# Design review: a nanobody against an OmpR/PhoB-type domain

The target is an OmpR/PhoB-type domain-containing protein from Candidatus Roizmanbacteria, and the binder is a 126-residue nanobody.

Target sequence: MMIYVADLRLDTDTREVSRASKSIHLTKQELKLLQFLMDHKDEPVSREQILSHIWHGAGTIKTRIVDVYIGYLRKKIDHGFEKKLINTLHGNGYMISGS

Starting nanobody: QVQLQESGGGLVQPGSSLRLSCAASGFDFEFYAMHWVRQAPGKGPEWVSIIRLLGDYINYATSVKGRFSISRDNPSKTLYLQMNSLRPEDSAVYYCARENLYYEGDPNTLEAIDYRGQGTQVTVSS

In silico complex, binder last:
Amino acid sequence: MMIYVADLRLDTDTREVSRASKSIHLTKQELKLLQFLMDHKDEPVSREQILSHIWHGAGTIKTRIVDVYIGYLRKKIDHGFEKKLINTLHGNGYMISGS
Amino acid sequence: QVQLQESGGGLVQPGSSLRLSCAASGFDFEFYAMHWVRQAPGKGPEWVSIIRLLGDYINYATSVKGRFSISRDNPSKTLYLQMNSLRPEDSAVYYCARENLYYEGDPNTLEAIDYRGQGTQVTVSS
């Protein structure tokens, strides 16, 4: 199944990702994070929701780790593109949006 | 005041094992990817291995893959390198290194690093 946010494409069957038709290689955790954001397109997700979904709420993991992995994802998805798809919503976490 | 203190080096015979440790202080260790780098006498530095924050991404230089194992303990702010089946060509000063948060690119490289320790000598000879 193909899911889209603007020119970002994720094939959930093959795990292939592209931005503006350029193939992007993601690590397992980067892909899980991207898919979680895309499944909630145009909806804010909190750092706590991301931590719980990606790392199963493992007890000693601090929410700041989410910011680090968002950074990894931004370096591959948004860097070099004028339109930034991954947005920080101050106090509300993150959202991926094409608008 | 980033501080990285390596230990556990020594003189060993080929085929031996050593475990290197690196004590980190002066920064929030748990939020950084960490690396090992080595430098043999008269040669340039060589990237050896990376481990990300939670151990969910680990990689090795092809020259050590299958023989070396990187790990970390975030509560104790300690990085480790288990080195098995050591060879004379593994002889080097081994450096614990911190990844630059602003580096953009493939992290399996020396260019990803902003700080390293003083190193610990590993010598493998018969």

The site centres on a helical stretch of the target that presents Ile65, Val68, Tyr69 and Tyr72, with Trp55 on a nearby loop. Polar residues surround this hydrophobic patch in three groups: Lys62 and Arg64; Lys75, Lys76 and His79; and Thr27, Gln29 and Glu30. In the starting nanobody, CDR2 covers the centre and the Thr27 edge, CDR1 faces Lys62 and Arg64, and CDR3 reaches Lys75.

All structures and binding effects here are inferred by computation rather than observed. Numbering runs sequentially along each chain and follows no antibody scheme. Mutations are always in the binder, and each variant is compared with the parent sequence, the best design up to that point.

## Phe31Leu/Leu101Gln

Phe31Leu/Leu101Gln is expected to improve binding. In CDR1, leucine rests against target Arg64 and Ile65 as phenylalanine does, with less bulk. In CDR3, position 101 gives up a backbone hydrogen bond to target Lys75, and the glutamine only grazes Val68 and Lys75. Packing on target Ile61 and Lys75 is also lost elsewhere, so the contacts do not explain the gain, and neither mutation can be credited alone. Both enter the parent sequence.

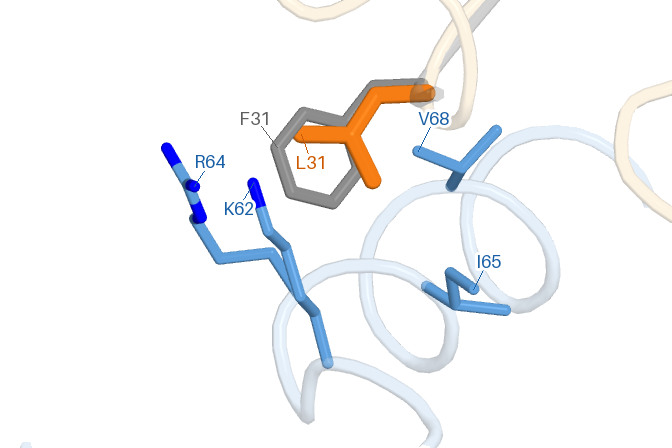
Phe31Leu beside target Lys62, Arg64, Ile65 and Val68, with the old side chain gray, the new one orange and target residues blue. Throughout, dashed lines are the polar contacts of just the one model drawn; some don't hold up in repeat predictions, and the text doesn't count them.

## Leu54Phe

With Leu54Phe included, the binder is predicted to track the parent sequence closely. Leu54 in CDR2 already lies against target Trp55, Ile65 and Tyr69, and phenylalanine keeps these while also reaching Ile61. There appears to be room for a ring but little reward for it, so leucine stays.

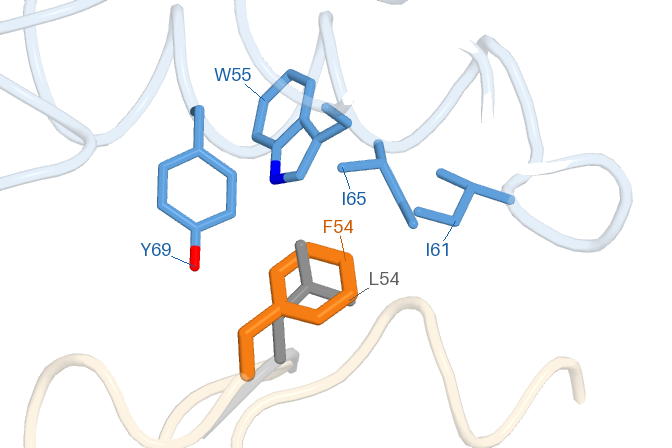
Leu54Phe among target Trp55, Ile61, Ile65 and Tyr69.

## Arg52Ile

If Arg52Ile is made, predicted binding is poorer. Arg52 in CDR2 forms a salt bridge with target Glu30 and leans on Tyr72. Isoleucine touches both Tyr69 and Tyr72, and binder Glu99 gains a hydrogen bond to Tyr72, but these apparently do not repay the lost charge pair. Arginine is kept.

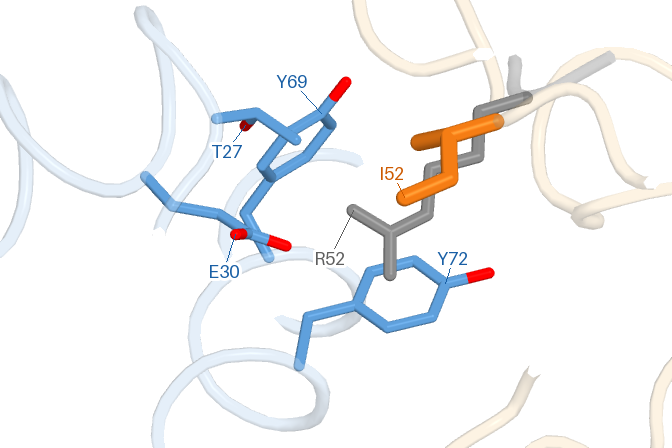
Arg52Ile with target Thr27, Glu30, Tyr69 and Tyr72.

## Leu31His/Leu53Tyr

In the model, Leu31His/Leu53Tyr seems to hurt binding badly. In the parent sequence, Leu31 meets target Arg64 and Ile65, while Leu53 sits centrally on Ile65, Val68, Tyr69 and Tyr72. The variant cannot be placed reliably and is dropped. Tyrosine may crowd the centre, though the more polar histidine could also contribute.

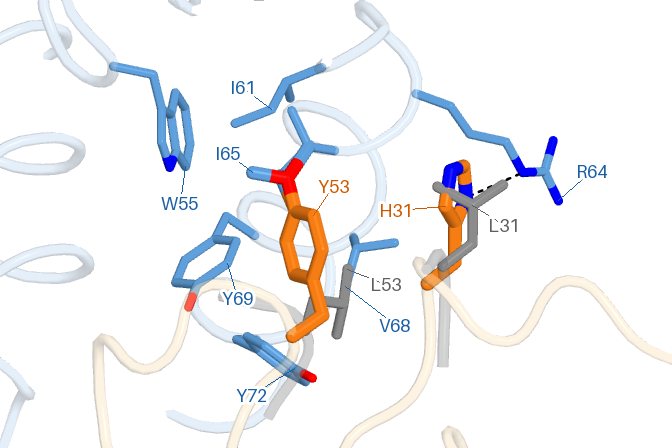
Leu31His and Leu53Tyr with target residues including Arg64, Ile65, Val68, Tyr69 and Tyr72.

## Glu30Gly

Glu30Gly is expected to leave binding about as it is. The binder's Glu30, in CDR1, makes a salt bridge with target Lys62, whereas glycine holds no lasting contact. The bridge may be worth little, as is common for charge pairs exposed to water. The parent sequence is unchanged.

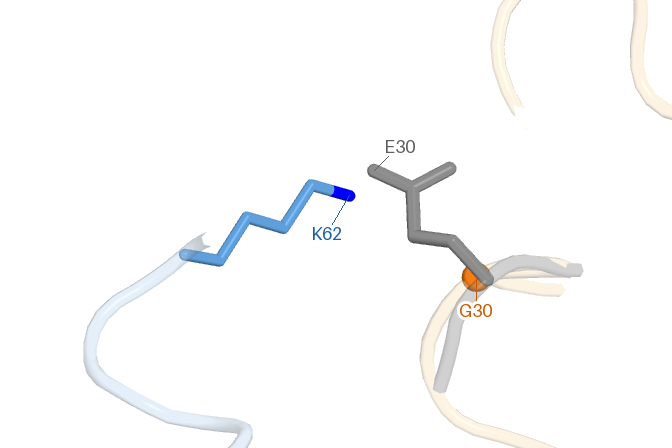
Glu30Gly beside target Lys62.

## Glu30Asp

With Glu30Asp in place, modelled binding stays close to that of the parent sequence. The shorter acid preserves both the packing and the salt bridge with target Lys62, while binder Lys77 comes near that same positive charge. Side-chain length seems to matter little here, and glutamate remains.

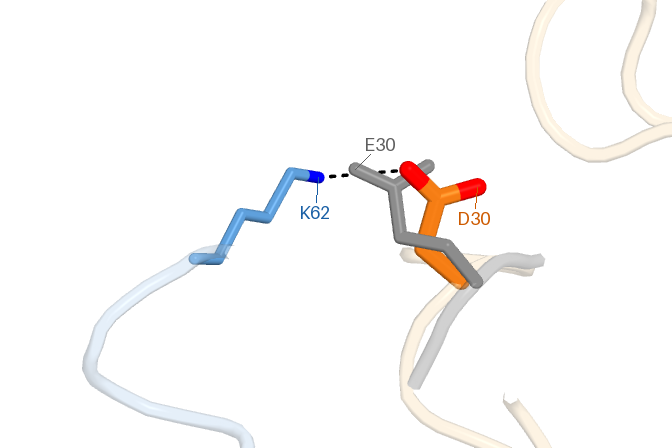
Glu30Asp beside target Lys62.

## Tyr103Gly

If Tyr103Gly is made, binding is predicted to be comparable. This CDR3 position hydrogen-bonds to target Lys75 through its backbone, and glycine does the same, which suggests the ring is dispensable. New contacts from binder Leu54 to target Ile61 and from binder Glu99 to target Tyr72 bring no net advantage. Tyrosine stays.

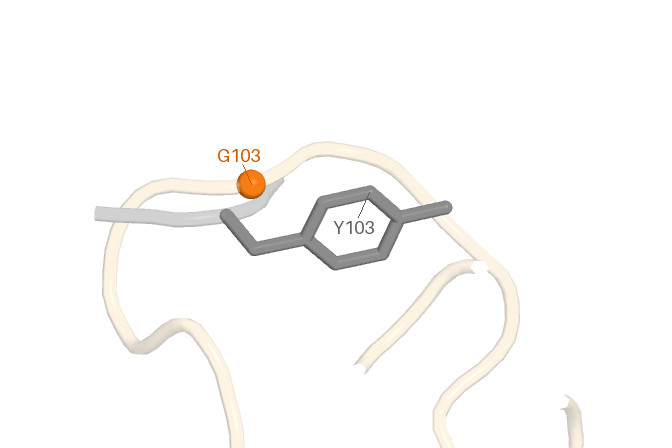
Tyr103Gly, with no target residue near enough to draw.

## Tyr57Val

Tyr57Val seems binding-neutral in the model. Tyr57 in CDR2 rests on target Thr27, which the smaller valine only brushes. This peripheral contact probably contributes little, and the mutation is not carried forward.

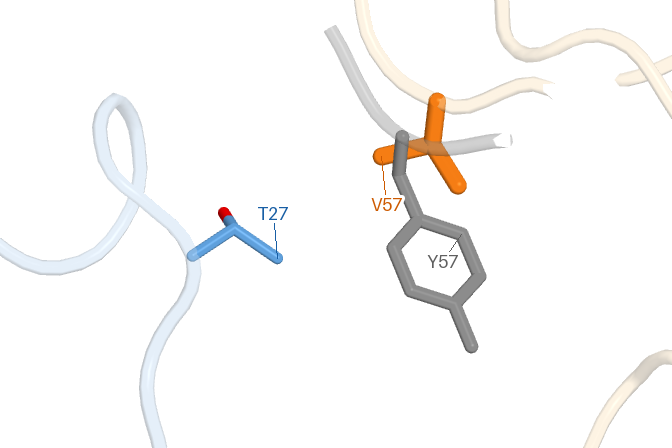
Tyr57Val next to target Thr27.

## Asp56Ile/Glu104Thr

Asp56Ile/Glu104Thr is expected to weaken binding greatly. Asp56 in CDR2 lies against target Gln29 and hydrogen-bonds to Tyr69, while Glu104 in CDR3 hydrogen-bonds to target His79. Isoleucine's side chain cannot make the first bond, and threonine may be too short for the second. With no dependable structure for the variant, either loss is a plausible cause, and both acids are kept.

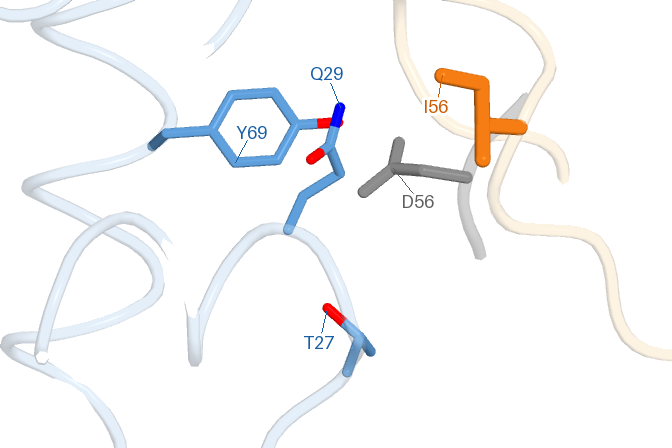
Asp56Ile with target Thr27, Gln29 and Tyr69.

## Asp28Gln/Leu53Trp

As long as Asp28Gln/Leu53Trp is included, the binder is predicted to fall far short of the parent sequence. Glutamine removes the CDR1 charge that pairs with target Lys62 and Arg64, and tryptophan puts a very large ring where Leu53 meets the central helix. No trustworthy binding mode emerges, and the pair is set aside. Crowding at 53 would also fit the tyrosine variant, but neither aromatic is tested alone.

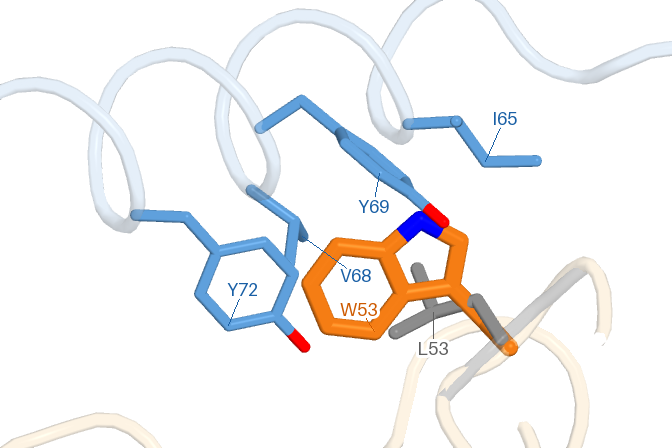
Leu53Trp laid onto the parent sequence's pose, with target Ile65, Val68, Tyr69 and Tyr72.

## Asp56Leu/Glu99Met

If Asp56Leu/Glu99Met is made, computed binding is much poorer. Leucine approximates aspartate's shape but cannot reproduce its hydrogen bond to target Tyr69. Glu99 in CDR3 only skims target Tyr72 in the parent sequence. That makes position 56 the likelier cause, although the variant's placement is uncertain and the effects cannot be separated. Neither mutation is retained.

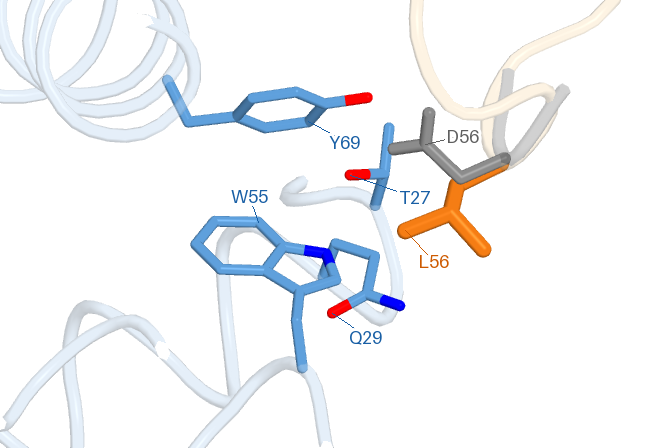
Asp56Leu overlaid on the parent sequence's pose, with target Thr27, Gln29, Trp55 and Tyr69.

## Arg52Leu/Glu104Asp

By prediction, Arg52Leu/Glu104Asp seems to hurt binding severely. Leucine cannot pair with target Glu30, and the shorter acid at 104 may struggle to reach target His79. The complex is too uncertain to confirm either idea, but the first agrees with Arg52Ile. The parent sequence stands.

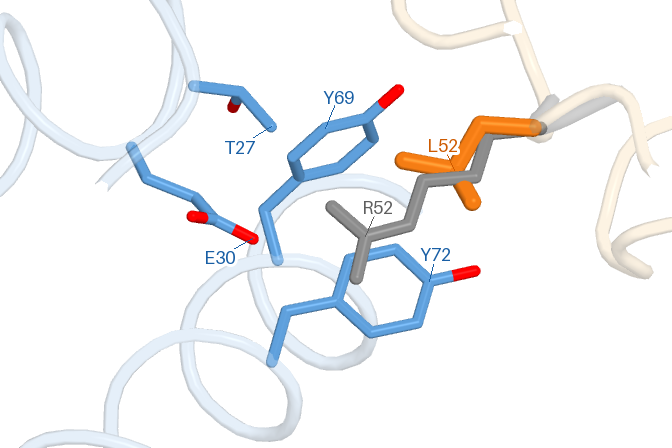
Arg52Leu laid onto the parent sequence's pose, with target Thr27, Glu30, Tyr69 and Tyr72.

## Ala33Leu

Ala33Leu is expected to weaken binding sharply. Ala33 in CDR1 makes only glancing contact with target Tyr72, yet this single mutation leaves no convincing bound arrangement. Leucine probably does not fit, whether against Tyr72 or among the binder's own loops. A light contact need not mean spare room, and alanine stays.

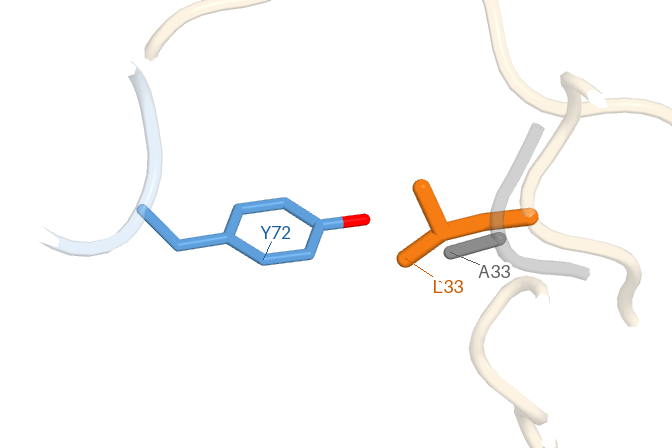
Ala33Leu beside target Tyr72.

## Tyr57Met/Tyr103Arg

With Tyr57Met/Tyr103Arg included, the binder is predicted to underperform the parent sequence. Methionine loses the contact with target Thr27, and binder Leu53 slips off target Tyr69. Arg103 keeps the backbone hydrogen bond to target Lys75 but brings positive charge toward a basic edge. Since each tyrosine can be replaced alone at little cost, repulsion is a reasonable but unproven explanation. The pair is dropped.

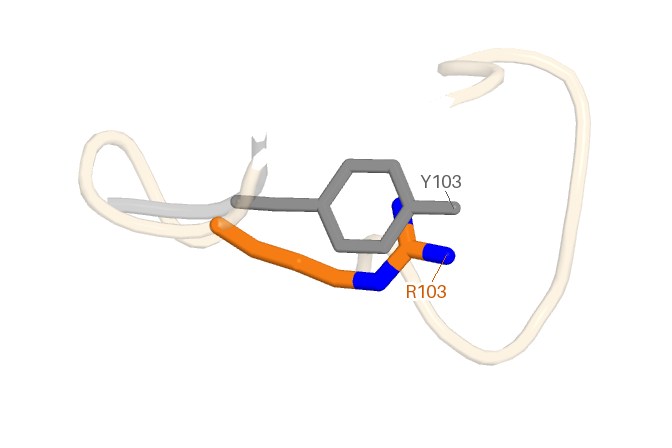
Tyr103Arg, with no target residue close enough to show.

## Leu31Lys/Leu54His

If Leu31Lys/Leu54His is made, binding is expected to be far poorer. Lysine puts a positive charge where Leu31 meets target Arg64 and Ile65. Histidine puts a polar ring where Leu54 meets target Trp55, Ile65 and Tyr69. Either mismatch could explain why the variant finds no reliable placement, and both leucines remain.

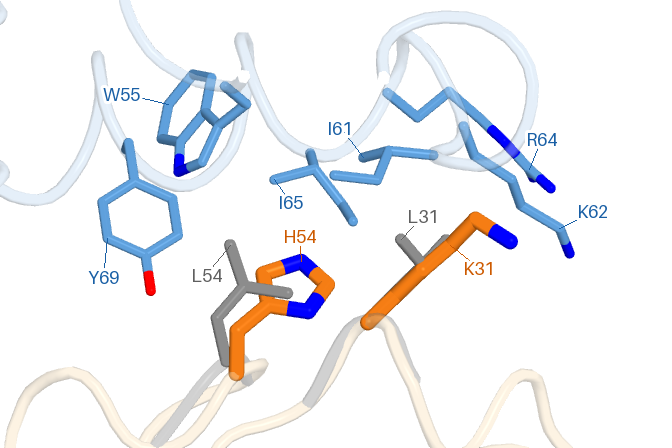
Leu31Lys and Leu54His overlaid on the parent sequence's pose, with target residues including Trp55, Arg64, Ile65 and Tyr69.

## Glu99Leu/Tyr103Arg

In the model, Glu99Leu/Tyr103Arg seems to hurt binding. The pair removes an acid near target Tyr72 and adds a base at the position bonded to target Lys75. The new contacts cannot be read with confidence, but a more positive CDR3 may suit this edge poorly, consistent with the other Arg103 variant. Neither mutation is kept.

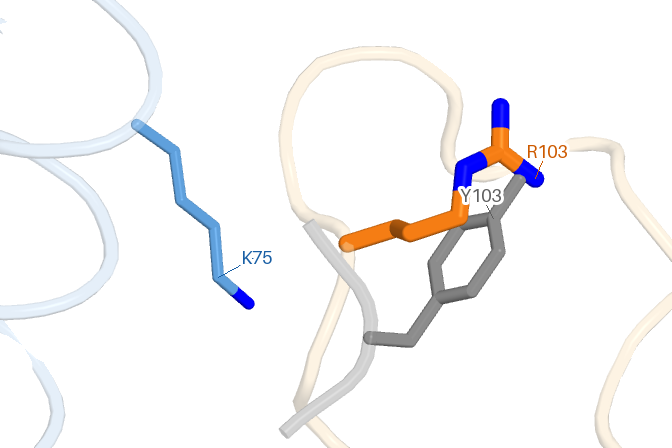
Tyr103Arg laid onto the parent sequence's pose, near target Lys75.

## Gly55Glu

Gly55Glu is expected to improve binding. Neither residue at this CDR2 position holds a steady contact with the target, but the neighbours shift: binder Asp56 gains packing against target Thr27, and binder Leu53 loses it against Ile65. The contacts offer no direct explanation, so the benefit may come from loop shape or from added negative charge near a largely basic site. Glu55 joins the parent sequence.

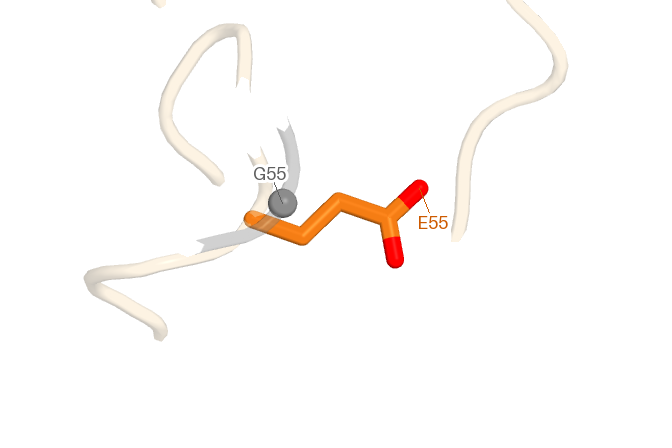
Gly55Glu, with no target residue near enough to draw.

## Leu53Pro

As long as Leu53Pro is included, the binder is predicted to outbind the parent sequence by a wide margin. Leucine touches target Val68, Tyr69 and Tyr72, whereas proline sits against Ile65 and Tyr72, and the backbone of binder Leu54 gains a hydrogen bond to Tyr69. Proline restricts the backbone and may hold CDR2 in a shape that favors this bond.

Three outer contacts are lost: binder Asp28 with target Arg64, binder Leu31 with target Lys62, and binder Tyr57 with target Thr27. The central fit apparently outweighs them, and Pro53 is carried forward.

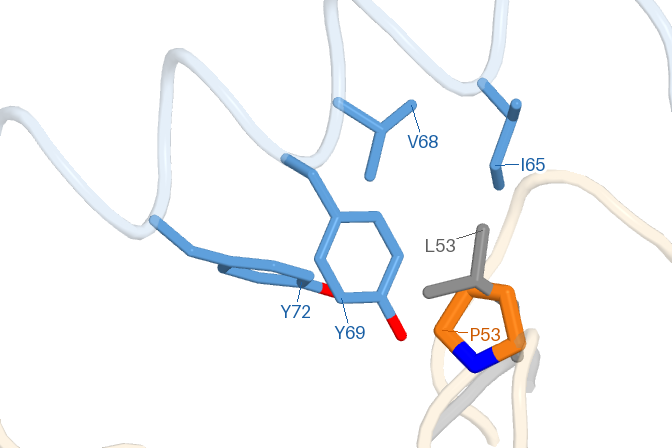
Leu53Pro against target Ile65, Val68, Tyr69 and Tyr72.

## Glu30Arg/Leu31Asp

If Glu30Arg/Leu31Asp is made, predicted binding is poorer. Arginine gives up the salt bridge to target Lys62 and only grazes Thr60 and Ile65, and binder Asp28 loses its bridge to Lys62 as well. Asp31 hydrogen-bonds to target Thr63 and the Arg64 backbone but no longer covers Ile65. The new polar bonds seem not to offset these combined losses, and the pair is not adopted.

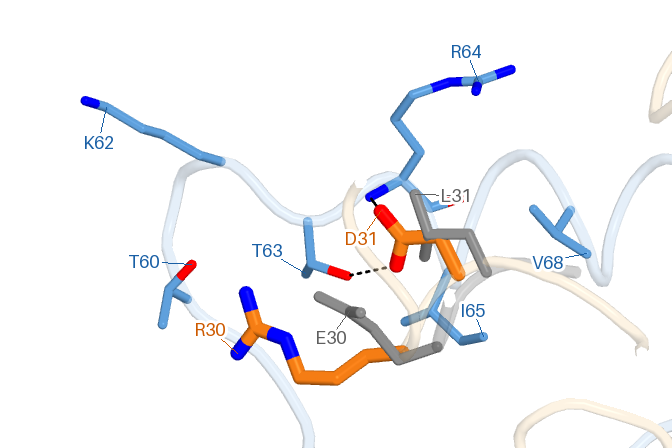
Glu30Arg and Leu31Asp with target residues including Thr60, Lys62, Thr63, Arg64 and Ile65.

## Phe31Leu/Leu53Pro/Gly55Glu/Leu101Gln

The best design carries these four mutations. It is predicted to bind far better than the starting nanobody, and its interface is modelled with confidence.

Final sequence: QVQLQESGGGLVQPGSSLRLSCAASGFDFELYAMHWVRQAPGKGPEWVSIIRPLEDYINYATSVKGRFSISRDNPSKTLYLQMNSLRPEDSAVYYCARENQYYEGDPNTLEAIDYRGQGTQVTVSS

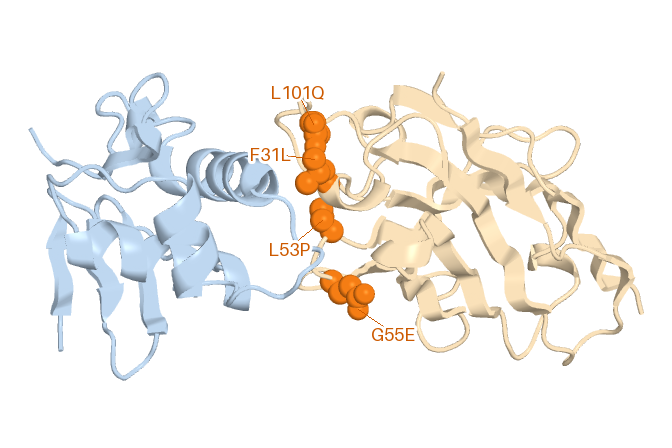
The whole final complex, with the target pale blue, the binder pale orange and the side chains that differ from the start as orange spheres.

## What the target wants from a binder

The predictions favor a compact CDR2 fitted to target Ile65, Tyr69 and Tyr72. Proline at binder position 53 gives the largest single gain, and position 54 suits a hydrophobic residue, either leucine or phenylalanine. Polar anchors flank them: Arg52 pairs with target Glu30, and Asp56 hydrogen-bonds to target Thr27 and Tyr69. Glutamate is preferred to glycine at 55, apparently for indirect reasons.

Around that core, the predictions favor leucine at binder position 31, a small residue at 33 and some CDR1 acidity facing target Lys62. Positions 30, 57 and 103 each tolerate a smaller side chain, and 103 holds target Lys75 through its backbone.

The clearest things to avoid are bulk at 33 and a hydrophobic replacement for Arg52. Paired mutations also argue, less directly, against large aromatics at 53, hydrophobic residues at 56, polar residues at 31 or 54, and added positive charge facing either basic edge of the target.